Biochemist: The target is prophage minor tail protein Z (GPZ) from Betaproteobacteria, or possibly one domain of it.

Target: MIKVSVKADISKALAKLGSIPKEVMDKAVPRALNKVAAETRTESSRSIRAVGYNLGVNTIKRRIDIRKANRNVLKAVLRVTGKPIPLINYAARQTKKGVSVKVKSGRKVIQHAFIATMPTGHIGVVVRVGTAHKMNRKNVWSGLPIKQLFGPSIPTAFSNEVVQQTLRDKIKNRFPILLKHELQYLSLKR

Starting minibinder: DKAEKEFRKFLEKLTEEVKSEIEKDLKEKEKKKKLSKKDKLLIKIKYVVKLLSKVFNYMYDKGYFQ

Modelled complex:
């Protein structure tokens, strides 16, 4: 989770400064906060991929929700959600010994895994698990249950130290620029 | 509570400094030539952005971002 906020004390100080009309500040600050939040979400996709996570751009962006700022709530929040991502989405390839996946830069073989169609119709990387021997009416041994395998979640990738530092640096550098542009636009608009 | 008081003192001091800088910069530039309304507004915006940048740096250094 990343929060970009302007404390109420800051907003009051800017209004008391009187250099920019309060009506302009009340629009400019939330607009700049929301723009830097959008840029940070886009940078999240690039930063996660740059540290080697084999995840699609749209897959990452769909799991990052922006709660927008407004004139009353001077805070924009990037909320990263999502459960672990099915291993099929990590370039899964069937091999003789199991399933080869690429979670980060580098492939690993998950021994005894196989690619199968799930009951929902979705394709997954699975293993057989369980210890239960189940007998049907004809005393026929049924196979072991299957369990779908998952790789890292988007929140896990987002928590990477390099990603987090890149995003904080992006916010620090971009927010003043975006605020300047919003103030200029709104102040010079006729 | 103690951190909040320090932040408010920092912000009050910074705001007064920026206000003084705006007045000084406007006065110095008007000695050289007349400034349009647009010129004056651009100067004010420059210093508002400077204030916010300093506030964000203060908050970053003090660990307010999580």
């Amino acid at each position: 989770m990343i929060k970009v906020s302007v404390k109420a004390d800051i907003s009051k100080a800017l209004a008391k400064l009187g250099s920019i009309p309060k009506e302009v500040m009340d629009k400019a600050v939330p607009r700049a906060l929301n723009k830097v939040a959008a840029e940070t979400r886009t940078e999240s996709s690039r930063s996660i991929r740059a540290v080697g996570y084999n995840l699609g751009v749209n897959t990452i962006k769909r799991r990052i929700d922006i709660r927008k700022a407004n004139r009353n709530v001077l805070k924009a929040v990037l909320r990263v959600t999502g459960k672990p991502i099915p291993l099929i989405n990590y370039a899964a390839r069937q091999t003789k010994k199991g399933v080869s996946v690429k979670v980060k830069s580098g492939r690993k073989v998950i021994q005894h895994a196989f690619i199968a169609t799930m009951p929902t119709g979705h394709i997954g990387v699975v293993v057989r698990v369980g210890t239960a021997h189940k007998m049907n009416r004809k005393n026929v041994w049924s196979g072991l249950p299957i369990k779908q395998l998952f790789g890292p979640s988007i929140p896990t990738a987002f928590s990477n130290e390099v990603v987090q530092q890149t995003l904080r640096d992006k916010i620090k550098n971009r927010f003043p620029i975006l605020l300047k542009h919003e103030l200029q636009y709104l102040s010079l608009k006729r | 509570d103690k951190a909040e008081k320090e932040f408010r003192k920092f912000l009050e001091k910074l705001t007064e400094e920026v206000k003084s800088e705006i007045e000084k910069d406007l006065k110095e530039k008007e000695k050289k030539k007349k400034l349009s309304k647009k010129d004056k507004l651009l100067i004010k915006i420059k210093y508002v952005v400077k204030l916010l940048s300093k506030v964000f740096n203060y908050m970053y250094d003090k660990g307010y971002f999580q």

How does the binder sit?

Structural biologist: Its first helix lies along target residues K7 to L17. Its second meets target I10, S19 and I20 and follows a helical stretch from Q165 to L188. All structures here are computed, and the effect of each substitution is inferred from predictions, not measured.

Biochemist: In the binder's second helix, L52 rests against target L179. What does L52K do?

Structural biologist: Predicted affinity is lower, and the candidate cannot be placed reliably on the target. The surroundings are hydrophobic, so burying a charge there is probably costly.

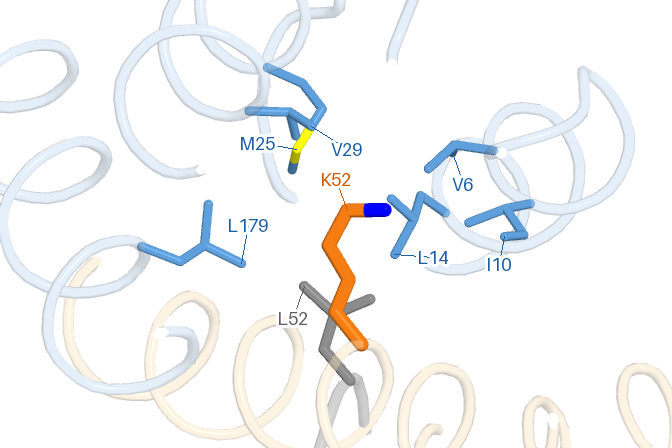
L52K, with the old side chain in gray, the new one in orange, and target residues including I10, M25 and L179 in blue. Dashes in these pictures mark polar contacts in a single prediction; the text follows the consensus of the predictions, so the two can differ.

Biochemist: Binder V49 touches target P176 and K180. What about V49L?

Structural biologist: That candidate is expected to be a weaker binder, and its pose is uncertain. Leucine may be too long for the space against the target helix.

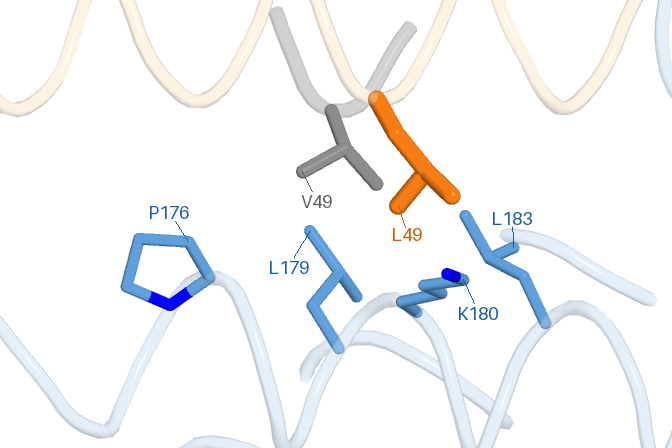
V49L with target P176, L179, K180 and L183.

Biochemist: Near the start of that binder helix, K38 meets target L188. How does K38F fare?

Structural biologist: Predicted affinity is about the same. Phenylalanine also meets L188, while contacts elsewhere are both gained and lost. A ring seems to offer little over lysine's hydrocarbon stem at this edge, so the starting design remains the incumbent.

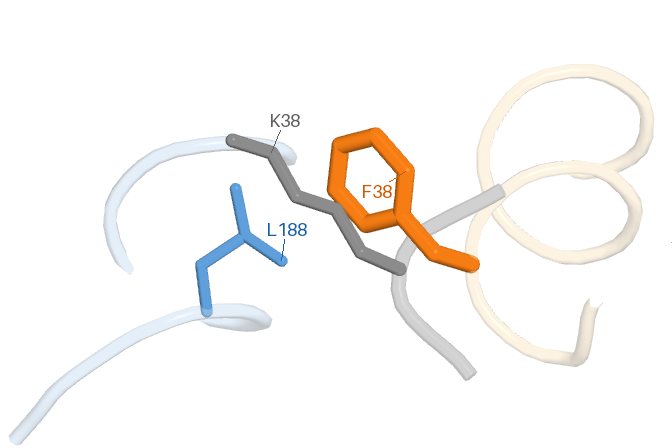
K38F beside target L188.

Biochemist: In the binder's first helix, L11 contacts target D9, I10 and A13. And L11E?

Structural biologist: There is little change in predicted affinity, so it is not kept. Glutamate stays against target I10 and hydrogen bonds to its backbone, perhaps offsetting the lost contacts with D9 and A13.

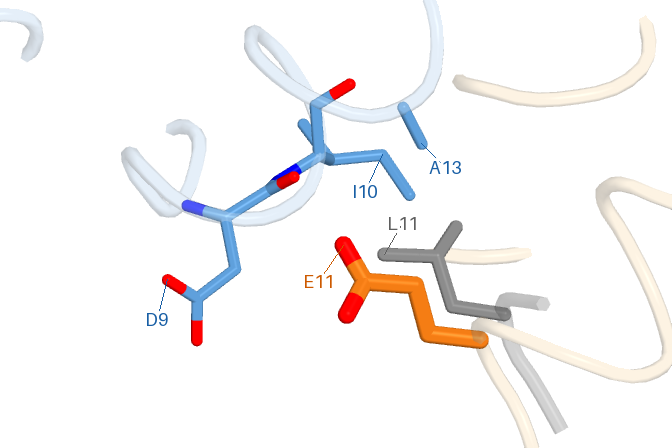
L11E with target D9, I10 and A13.

Biochemist: Back in the second helix, binder F56 lies against target F175. What happens with F56N?

Structural biologist: The candidate is expected to bind about as well as the incumbent, which stays. Asparagine only grazes target K172 and P176, suggesting that the aromatic pairing is dispensable.

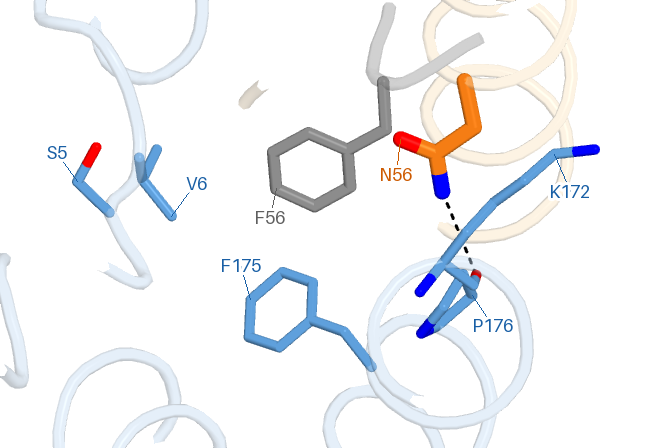
F56N with target K172, F175 and P176.

Biochemist: Binder Y60 hydrogen bonds to target Q165 and leans on R168. What does Y60I give?

Structural biologist: Predicted affinity is higher, and this becomes the incumbent. Isoleucine gives up the hydrogen bond but nestles among target R168, I171 and K172. A compact hydrophobic group probably suits I171 and the hydrocarbon stems of its charged neighbours. Contacts shift elsewhere too, with binder V48 reaching target M25.

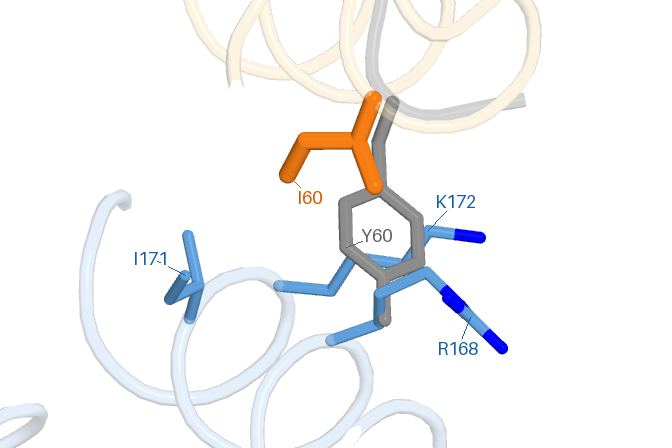
Y60I with target R168, I171 and K172, the old binder overlaid on the new pose.

Biochemist: Binder K44 touches S19 in a target loop. Does K44R matter?

Structural biologist: Predicted affinity hardly moves. Arginine hydrogen bonds to the backbone of target L17 instead, apparently an even trade, and lysine stays.

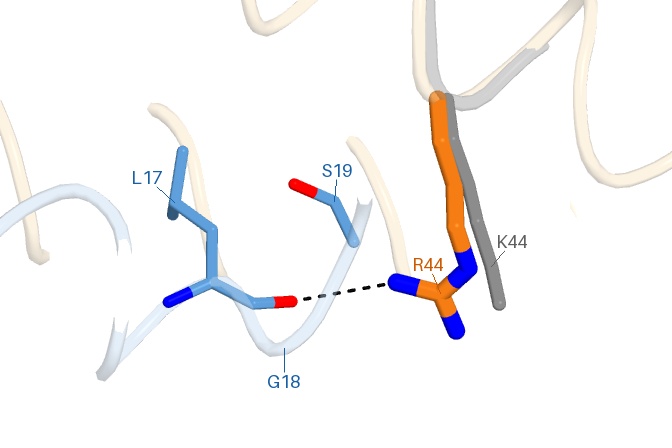
K44R with target L17, G18 and S19.

Biochemist: In the incumbent, M59 reaches target V6. How about M59V?

Structural biologist: It is expected to be a weaker binder. Valine makes no lasting contact with the target, probably because it is too short to span the gap that methionine crosses.

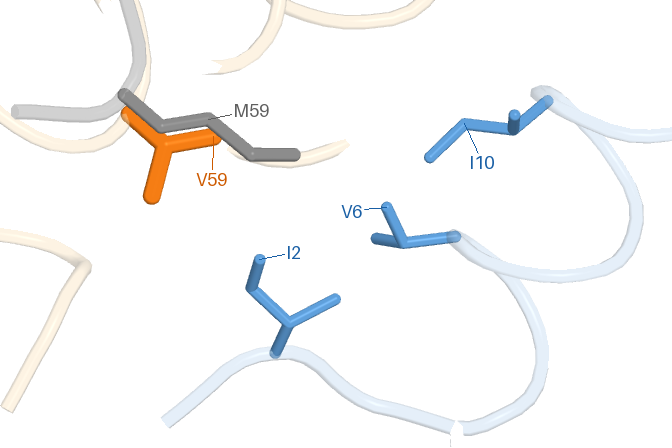
M59V with target I2, V6 and I10.

Biochemist: Binder I45 sits among target I20, L183 and Q184. What follows from I45S?

Structural biologist: Predicted affinity is much lower. Serine merely brushes L183, and binder K38, L41 and K44 lose their contacts too. Isoleucine's hydrophobic bulk seems to anchor this end of the helix.

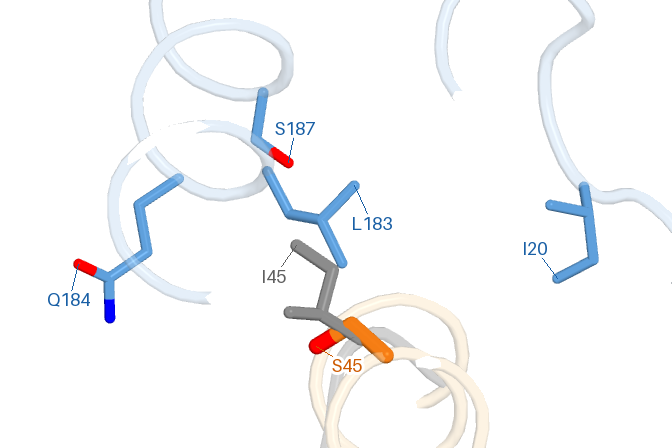
I45S with target I20, L183, Q184 and S187.

Biochemist: In the binder's C-terminal loop, Y64 now touches target I2. What of Y64E?

Structural biologist: This candidate is expected to be a stronger binder, and it takes over as the incumbent, retaining Y60I. Glutamate has no persistent target contact, but neighbouring binder F65 gains one with target I171. Replacing tyrosine may let the loop settle its phenylalanine there, so the benefit looks indirect.

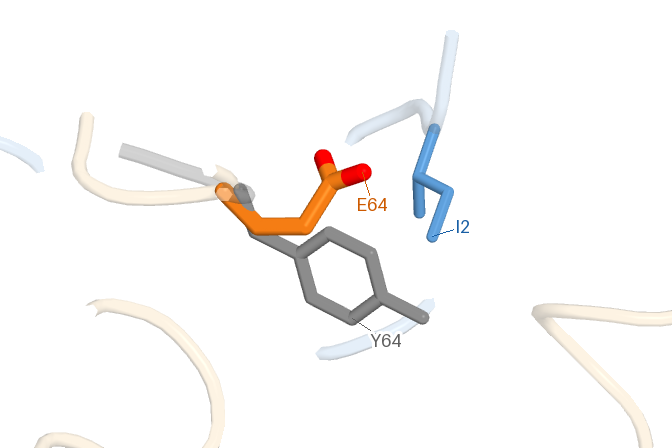
Y64E near target I2.

Biochemist: Binder K44 still meets target S19. What does K44R do in this background?

Structural biologist: Again, predicted affinity is essentially unchanged, and lysine remains. This time arginine touches S19 and hydrogen bonds to it. A hydrogen bond at a probably exposed loop may gain little, since water offers similar partners.

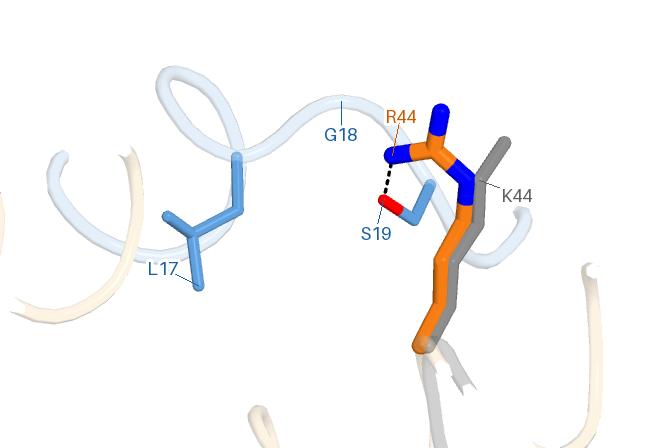
K44R in the Y64E background, with target L17, G18 and S19.

Biochemist: Binder F56 now contacts target L33 as well as F175. And F56P?

Structural biologist: The result is expected to be a far weaker binder. Proline makes no stable target contact, and the whole pose shifts. Asparagine was tolerated here earlier, so the likely problem is the backbone: proline lacks the amide hydrogen a helix needs and tends to kink it.

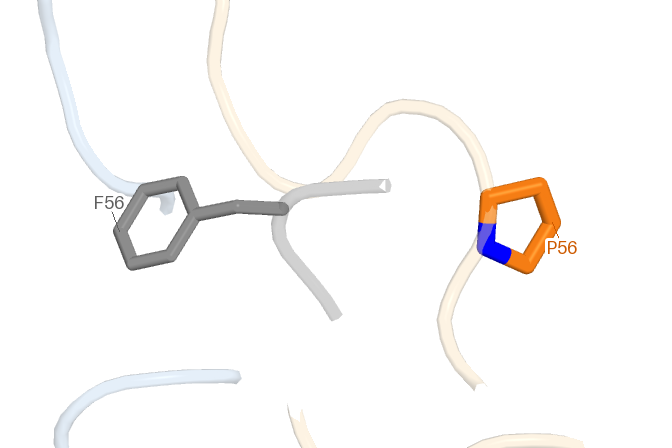
F56P, with the old binder overlaid on the new pose and no target residue near enough to draw.

Biochemist: In the first helix, binder F7 now lies against target V6. How does F7V compare?

Structural biologist: Its predicted affinity is lower. Valine fails to hold contact with the target, and binder V55 loses target I10. The large ring probably supplies reach and may support nearby packing.

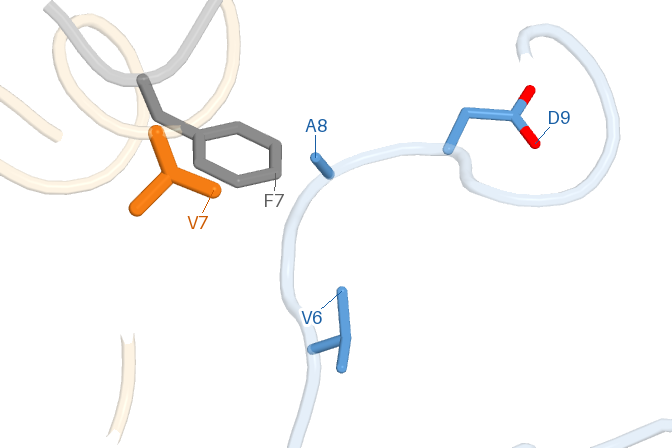
F7V with target V6, A8 and D9.

Biochemist: Binder S53, in the second helix, only skims target F175 and P176. What about S53D?

Structural biologist: Expect a weaker binder. Aspartate does rest against P176, but binder F56 loses target L33. A carboxylate beside these nonpolar residues probably sheds water without adequate compensation.

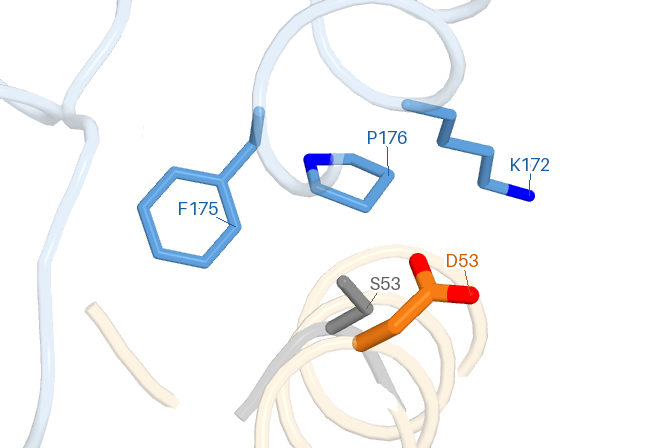
S53D with target K172, F175 and P176.

Biochemist: With binder F56 still against target L33 and F175, what does F56L do?

Structural biologist: Predicted affinity is higher, making this the incumbent, with Y60I and Y64E carried along. Leucine keeps target F175 and exchanges L33 for V4 and I171, while binder V55 gains target V6. It probably fits this hydrophobic patch better than the ring does, while supporting the helix and offering packing that asparagine lacks.

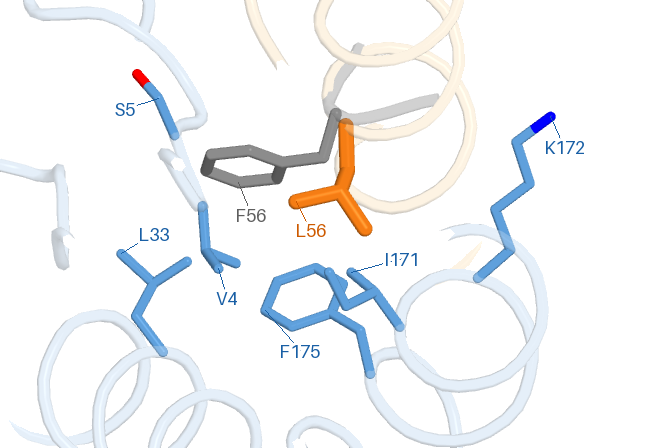
F56L with target V4, L33, I171 and F175.

Biochemist: Binder L42 lies against target Q184. What is the effect of L42E?

Structural biologist: Predicted affinity stays about level, so the incumbent stands. Glutamate hydrogen bonds to Q184 and touches target L188. This position seems to accept either polar or nonpolar contact.

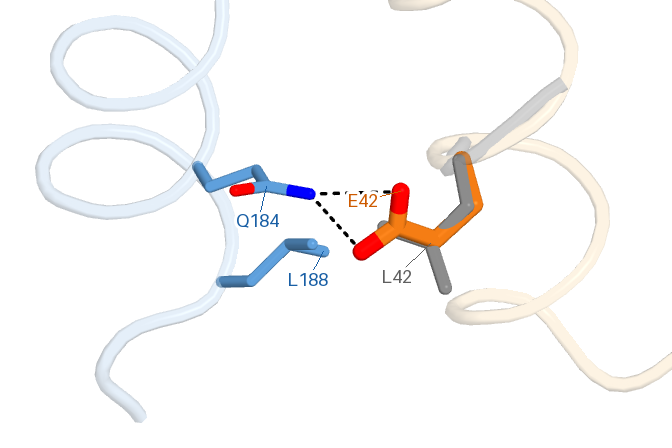
L42E with target Q184 and L188.

Biochemist: Binder V55 touches target V6 and I10. And V55F?

Structural biologist: Here predicted affinity is far lower. Phenylalanine meets the same residues, and a salt bridge even appears between binder E16 and target K16. The contacts do not explain the drop, though the ring may crowd a space suited to valine.

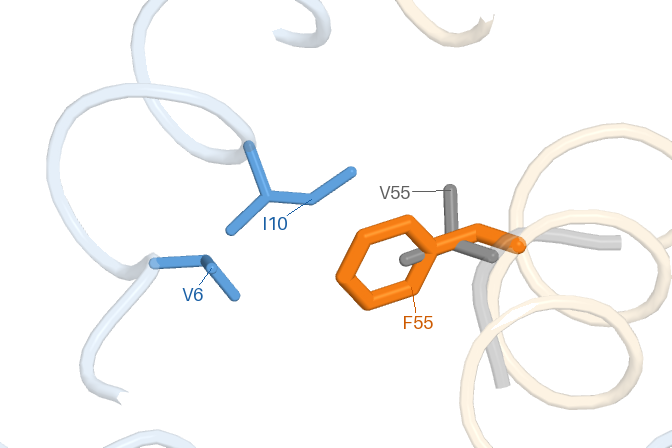
V55F with target V6 and I10.

Biochemist: Which design comes out best overall?

Structural biologist: The one carrying Y60I, Y64E and F56L. It is expected to be a much stronger binder than the starting design, and its interface is predicted with confidence.

Final design: DKAEKEFRKFLEKLTEEVKSEIEKDLKEKEKKKKLSKKDKLLIKIKYVVKLLSKVLNYMIDKGEFQ

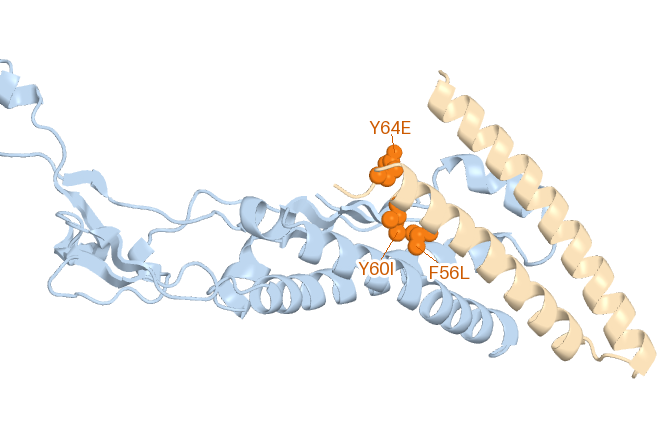
The final complex, with the target in pale blue, the binder in pale orange, and side chains that differ from the start as orange spheres.

Biochemist: So what does this target want from a binder?

Structural biologist: The predictions favor an unbroken second helix with hydrophobic side chains of the right size. Binder I45 covers target L183 and Q184, V49 meets P176, L179 and K180, and L52 lies among V6, I10, F175 and L179. Valine suits binder position 55, while leucine at 56 and isoleucine at 60 gather around target I171. Binder F7 and M59 appear to need their reach, and glutamate is preferred to tyrosine at 64, possibly because it helps binder F65 settle against the target.

Binder positions 11, 38, 42 and 44 tolerate the changes tried, and new hydrogen bonds there bring no clear predicted gain. The predictions argue against lysine at 52, aspartate at 53, proline at 56, larger side chains at 49 and 55, and smaller ones at 7, 45 and 59.